Interviewer: The target is a fibronectin type-III domain-containing protein from an unclassified Paenibacillus.

Target sequence: MSINSATTAAIALRWTTVTGATGYDLEIDGTVVAVSGVAYTKSGLAPNTEHTFRIRAKNASGAGAWSEIIAGMTQLTTPVLKGTSDRTNVILTWDAAMGASSYEIEADGQIVATVSDTTFIHSDLLPSSLHKYRIRAFNDQNTSAWSSVLSMRTLN

Starting minibinder: MYSPNEPILVAKIDGYYIYAIFPEGEKEFVVFLAEKKDNGDYVSKELDLKVDVEDKDAIEKLEAFAEEKLKEIDPDAKVNFLPGNFLDEIDN

Folding the sequences together gives this model.
């Protein structure tokens, strides 16, 4: 069993069929759910939270042994960029993502900074120039998805 | 375009989605039917279709197969074909 992917609110699990199994028991955070498929998506989770999973196959004679426990994490909440500009700068700000220690900023397809504050100045730009930005949050254990693109134009 | 293991949406009806995964190190999409449970979670079954990720008709094949499978569940349902990520869809 492995974690296929995660969002801020969901963790998707997948496993290989066991020959002869008629179903599975999936334990999520200590609670068992009977599952008839080979994949399961747990939803309604809080962001940046750790969850544990294990699985066992079942047949007409009973249940097999539990797998080893695996852990998965929901993503950090994605920051939302706000911006202002002057002739040669774009000043980016965002609200802190709870649990984040740092942020990575992409400008025009390039990573331009990793910062611990909630502001960044993209400097030394040409006047009247268009720039596109994305941000994501990090901590020691986790990352967020990239934000939507913010487009900013420097002043003339 | 697609990340390995990203659950790519193909189609839906009420309570059911068809999505495809491109497993890391593989050359074919693996297709799943997801059923919404009463608790809001989804259980998925693998469907018997493999589509080469480089097949120029891959999307058309995925959509045709998905419509067939969803119509087996509810022949009267309107099948909605939609782009995106399955997990993002169910989070909204």
């Amino acid at each position: 069993m492995s974690i296929n992917s995660a969002t801020t609110a969901a963790i998707a699990l997948r496993w290989t069929t066991v020959t002869g199994a008629t179903g599975y028991d999936l334990e999520i955070d200590g609670t068992v759910v009977a599952v008839s498929g080979v994949a399961y998506t747990k939803s309604g989770l809080a962001p940046n939270t750790e969850h544990t999973f294990r699985i066992r196959a079942k047949n007409a004679s009973g249940a097999g042994a539990w797998s080893e426990i695996i852990a998965g994490m929901t993503q950090l909440t994605t920051p939302v960029l706000k911006g202002t500009s002057d002739r040669t700068n774009v000043i980016l700000t965002w609200d802190a993502a709870m649990g984040a220690s740092s942020y990575e900023i992409e400008a025009d397809g390039q990573i331009v900074a990793t910062v611990s504050d909630t502001t960044f100045i993209h400097s030394d730009l040409l006047p009247s120039s268009l720039h596109k930005y994305r941000i994501r949050a990090f901590n020691d254990q986790n990352t967020s998805a990239w934000s939507s693109v913010l487009s900013m134009r420097t002043l003339n | 375009m697609y990340s390995p293991n990203e659950p790519i949406l193909v189609a839906k009806i009420d309570g059911y989605y068809i999505y495809a995964i491109f497993p890391e190190g593989e050359k074919e999409f693996v297709v799943f039917l997801a059923e919404k449970k009463d608790n809001g979670d989804y259980v998925s079954k693998e469907l018997d279709l493999k589509v080469d990720v480089e097949d120029k008709d891959a999307i058309e094949k995925l959509e045709a197969f998905a419509e067939e499978k969803l119509k087996e569940i509810d022949p009267d349902a309107k099948v909605n074909f939609l782009p995106g990520n399955f997990l993002d869809e169910i989070d909204n």

All structures and binding effects here are computed estimates, untested by experiment.

The first candidate is Y42M, in the binder's fourth strand, where Y42 pairs backbone to backbone with target T41. What happens?

Designer: It is predicted to diminish binding, and the model no longer places the binder reliably. Methionine can make the same backbone hydrogen bonds, so the contacts don't explain the loss. Perhaps the aromatic ring helps support the strand.

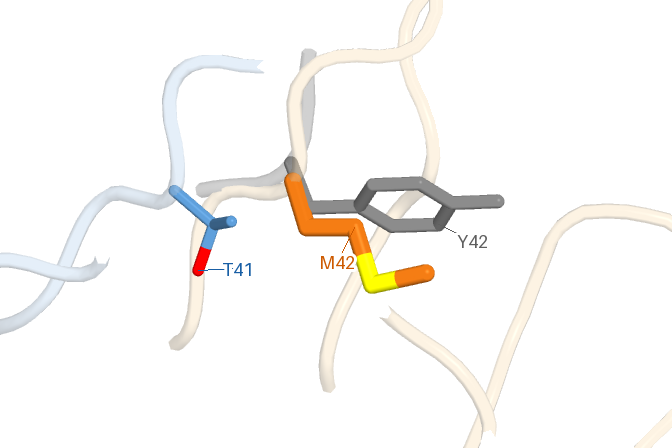
Y42M near target T41, with the old side chain in gray, the new one in orange and target residues in blue. Dashes in these pictures mark polar contacts in a single prediction; the text counts only contacts that most of the models share.

Interviewer: On the same strand, S44 forms backbone hydrogen bonds with target V38 and A39 and rests against A39. What about S44Q?

Designer: Predicted binding diminishes sharply, with no dependable pose. Glutamine is much longer than serine and may not fit where the two strands meet.

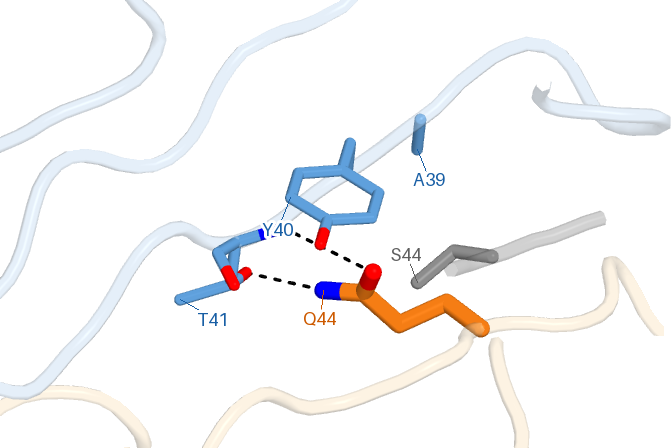
S44Q with target A39, Y40 and T41.

Interviewer: S44D puts a shorter, acidic side chain in place of that serine beside target A39.

Designer: That too is predicted to diminish binding greatly, and the docking is uncertain. Aspartate is still larger than serine, and burying its charge would probably be costly.

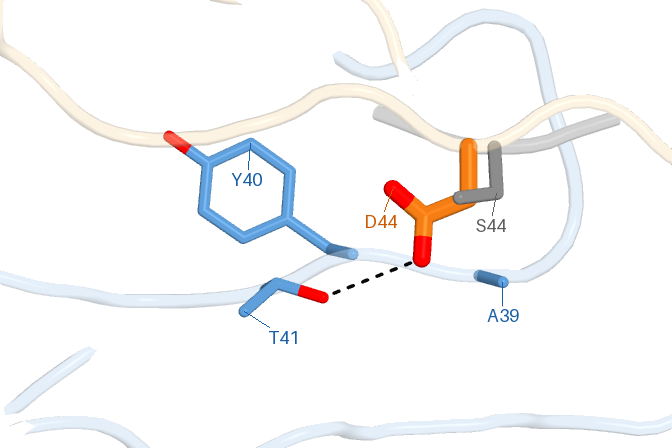
S44D beside target A39, Y40 and T41.

Interviewer: Binder D41 lies against target Y40 and K42, hydrogen-bonds to Y40 and S43, and forms a salt bridge with K42. How does D41T fare?

Designer: It is expected to diminish binding severely, leaving no trustworthy pose. Threonine can hydrogen-bond, but it lacks the negative charge that likely anchors this position to the lysine.

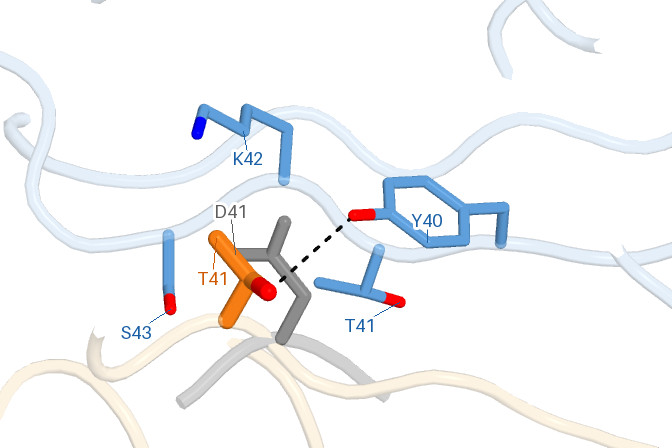
D41T with target Y40, T41, K42 and S43.

Interviewer: Next is S44A+D91Q. S44 pairs with target V38 and A39, while D91, in the binder's closing loop, hydrogen-bonds to target T7.

Designer: Together they are predicted to boost binding, making this the best design so far. A44 keeps the backbone pairing, though it loses the snug contact with A39, and Q91 keeps the bond to T7. Binder F32 gains contact with target A39, while binder I90 loses target T41. Alanine may suit a tight space, but neither substitution can be credited separately.

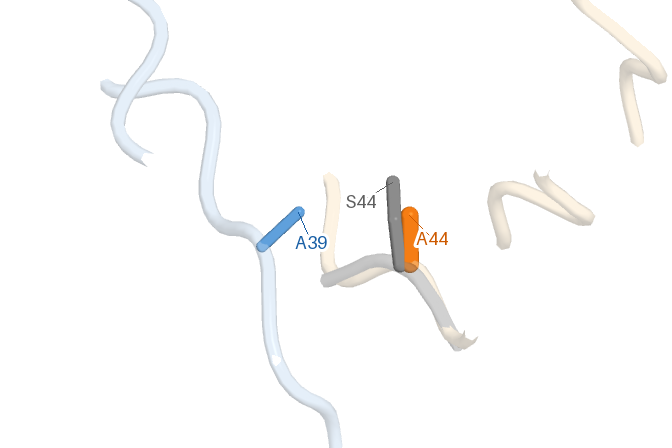
S44A, one of the two substitutions, beside target A39.

Interviewer: With both carried forward, consider L87E. This leucine, in the binder's second helix, sits against target S5, A6, T7 and A12.

Designer: The prediction is for greatly diminished binding, without a reliable pose. Leucine covers a patch of small, uncharged residues, and glutamate would presumably bring a charge there with nothing to balance it.

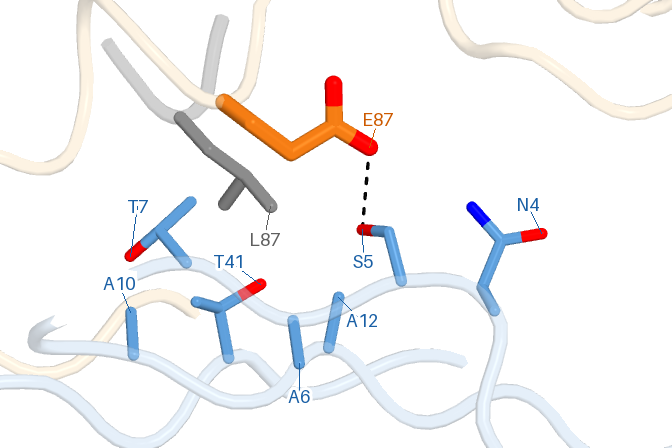
L87E among target residues including S5, A6, T7 and A12.

Interviewer: Back on the fourth strand, V43 only grazes target V35, S36, G37, A39 and Y40. What does V43A do?

Designer: It is predicted to boost binding and joins the best design so far. A43 settles against target Y40, and binder A44 now rests on target A39. Trimming the branched valine may let the strands sit closer.

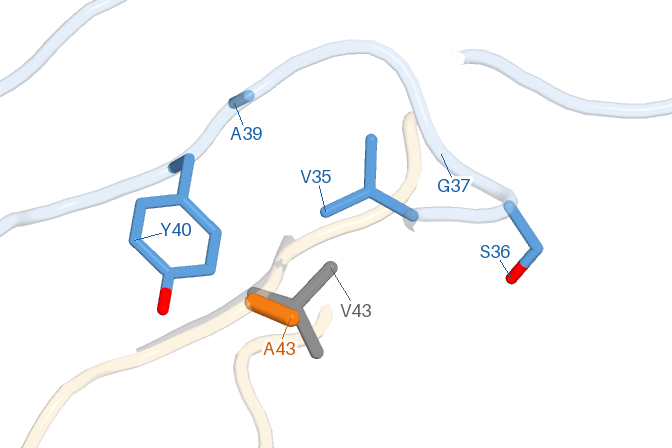
V43A with target V35, S36, G37, A39 and Y40.

Interviewer: In that design, D41 still has its salt bridge to target K42 and its hydrogen bonds to Y40 and the S43 backbone. What about D41R?

Designer: Modeled binding diminishes steeply, and the binder's placement becomes unreliable. Like threonine, arginine removes the acid, and its positive charge probably also repels K42.

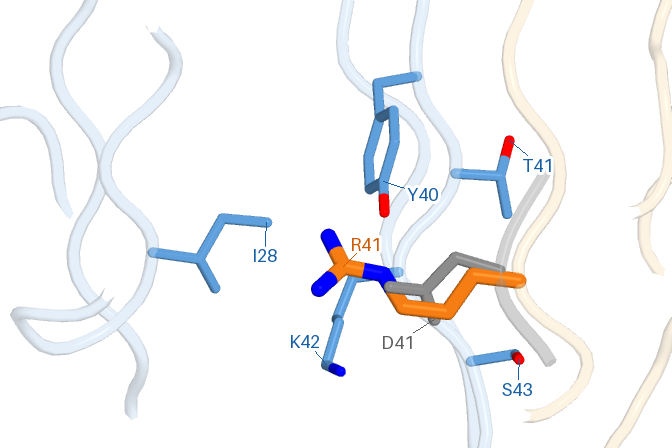
D41R laid onto the earlier design's pose, near target Y40, T41, K42 and S43.

Interviewer: Then comes Y19R+E46R. Y19, in the binder's second strand, brushes target A39, and E46, in the fourth, lightly meets target V38.

Designer: This pair is predicted to diminish binding greatly, with no settled pose. Such faint contacts don't explain it. The added positive charge or a disturbed binder sheet could be responsible, and either substitution might be the cause.

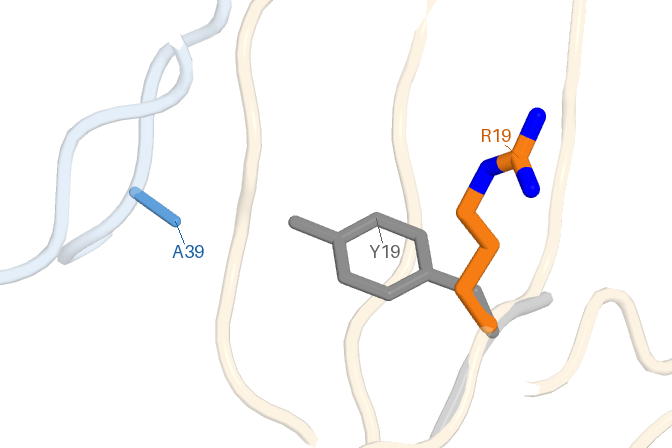
Y19R, one of the two substitutions, laid onto the earlier design's pose near target A39.

Interviewer: How about A44L+Q91E? A44 pairs with target V38 and A39 and nestles against A39, while Q91 touches and hydrogen-bonds to target T7.

Designer: Binding is expected to diminish heavily, and no clear docking emerges. Crowding by leucine would fit the glutamine and aspartate results at 44, although the glutamate at 91 may contribute.

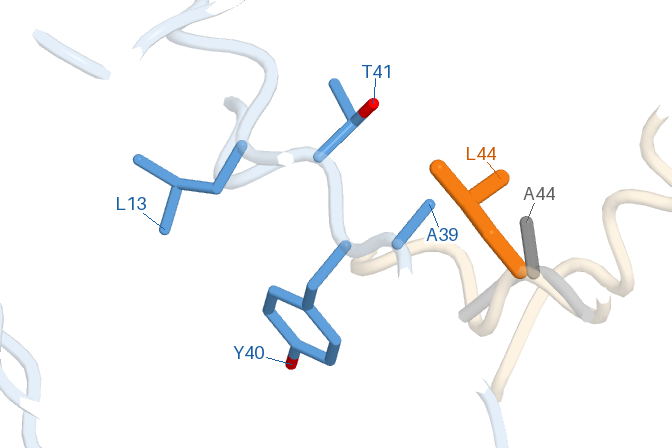
A44L, one of the two substitutions, laid onto the earlier design's pose near target L13, A39, Y40 and T41.

Interviewer: L62I is in the binder's first helix, where the leucine has no consistent contact with the target.

Designer: Predicted binding is essentially unchanged, so the best design so far keeps leucine. Isoleucine makes no lasting target contact either, and a similar hydrophobic residue away from the interface probably alters little.

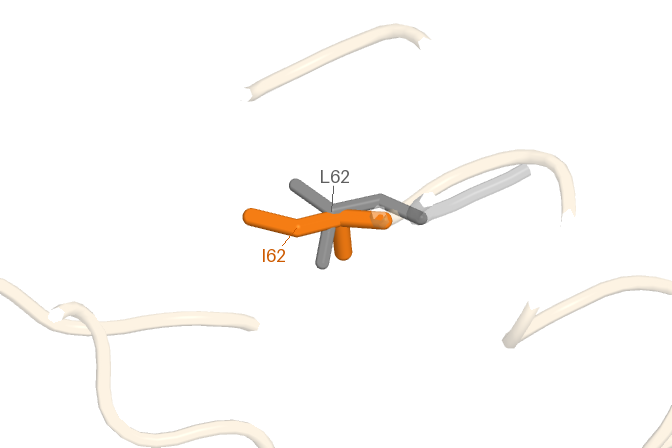
L62I, with no target residue close enough to be drawn.

Interviewer: D41S+Y42R changes two neighbors: the aspartate that engages target Y40, K42 and S43, and the tyrosine paired with target T41.

Designer: The combination is predicted to diminish binding drastically, and the pose is left in doubt. Serine cannot form the salt bridge, and arginine removes the aromatic ring. Substitutions at each position have lowered predicted binding alone, so both may matter here.

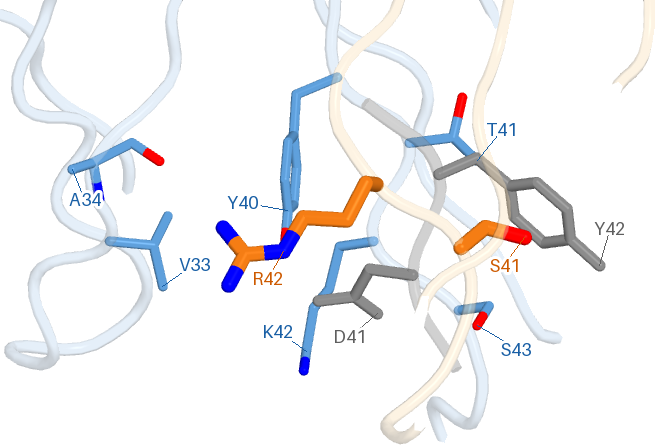
D41S+Y42R laid onto the earlier design's pose, near target Y40, T41, K42 and S43.

Interviewer: And A44E, replacing the alanine that pairs with target V38 and A39?

Designer: Greatly diminished binding is the prediction. E44 keeps the backbone pairing with A39, lies against A39 and Y40, and hydrogen-bonds to the side chain and backbone of target T41. Binder Q91 also gains a bond to target T8. Yet the pairing with V38 is lost, which suggests that the larger side chain disturbs the strand. Added contacts need not mean a better fit.

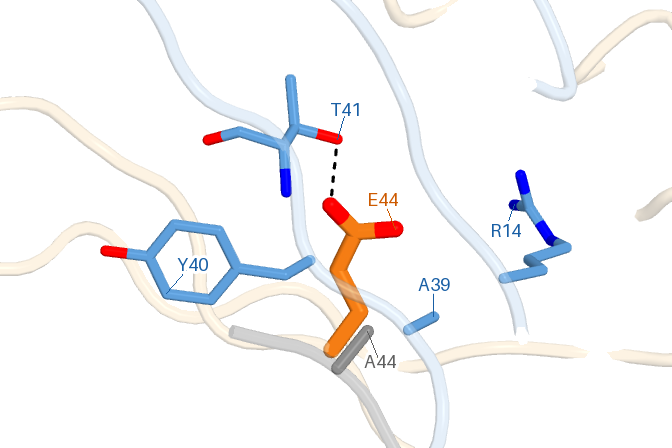
A44E with target R14, A39, Y40 and T41.

Interviewer: P7, in a loop near the binder's start, just skims target N4 and S5. What happens with P7M?

Designer: A boost in binding is predicted, so this becomes the best design so far. M7 reaches target A12, which binder L87 also touches. The long, flexible, nonpolar side chain plausibly extends that hydrophobic contact.

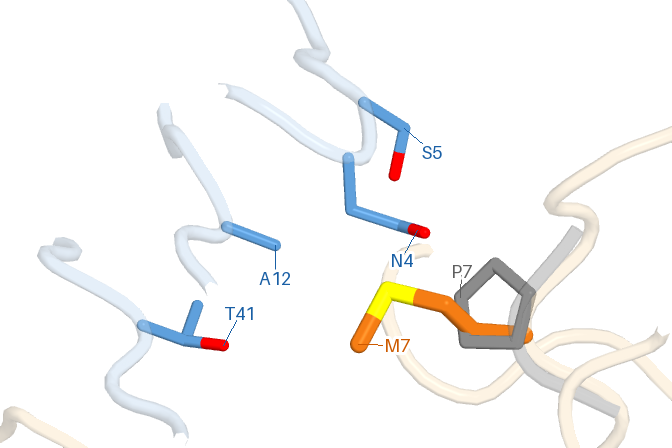
P7M with target N4, S5, A12 and T41.

Interviewer: What of D41A+Q91A? D41 holds target Y40, K42 and S43, and Q91 hydrogen-bonds to target T7.

Designer: These are predicted to diminish binding by a wide margin, with no credible pose. Alanine can supply neither the salt bridge nor the side-chain hydrogen bonds. Losing the acid fits the other results at 41, but the share due to Q91A is unknown.

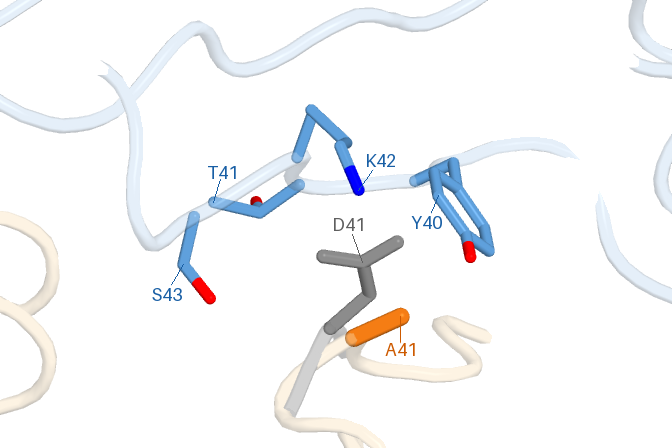
D41A, one of the two substitutions, laid onto the earlier design's pose near target Y40, T41, K42 and S43.

Interviewer: Which design comes out best overall?

Designer: The one carrying P7M+V43A+S44A+D91Q. It is predicted to bind far better than the starting design, and its interface is modeled with confidence.

Its sequence is: MYSPNEMILVAKIDGYYIYAIFPEGEKEFVVFLAEKKDNGDYAAKELDLKVDVEDKDAIEKLEAFAEEKLKEIDPDAKVNFLPGNFLDEIQN

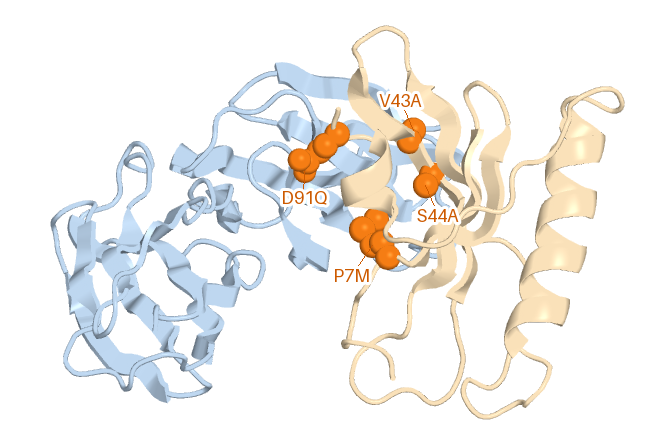
The whole final complex, with the target in pale blue, the binder in pale orange and side chains that differ from the start as orange spheres.

Interviewer: So what does this target want from a binder?

Designer: The predictions favor a binder strand paired backbone to backbone with the target strand running from V38 to S43. On the binder, they favor aspartate at 41 facing target K42, tyrosine over methionine at 42, and small side chains at 43 and 44, where alanines meet target Y40 and A39.

Beside that strand, they favor nonpolar side chains, binder L87 and M7, over target A12 and its surroundings. Binder F32 lies against target R14 and A39, and Q91 hydrogen-bonds to target T7, though neither one's contribution is isolated.

They argue against removing or reversing the charge at binder position 41, putting an acid at 87, introducing arginines at 19 and 46 together, and placing a large or charged side chain at 44, even one that makes new hydrogen bonds.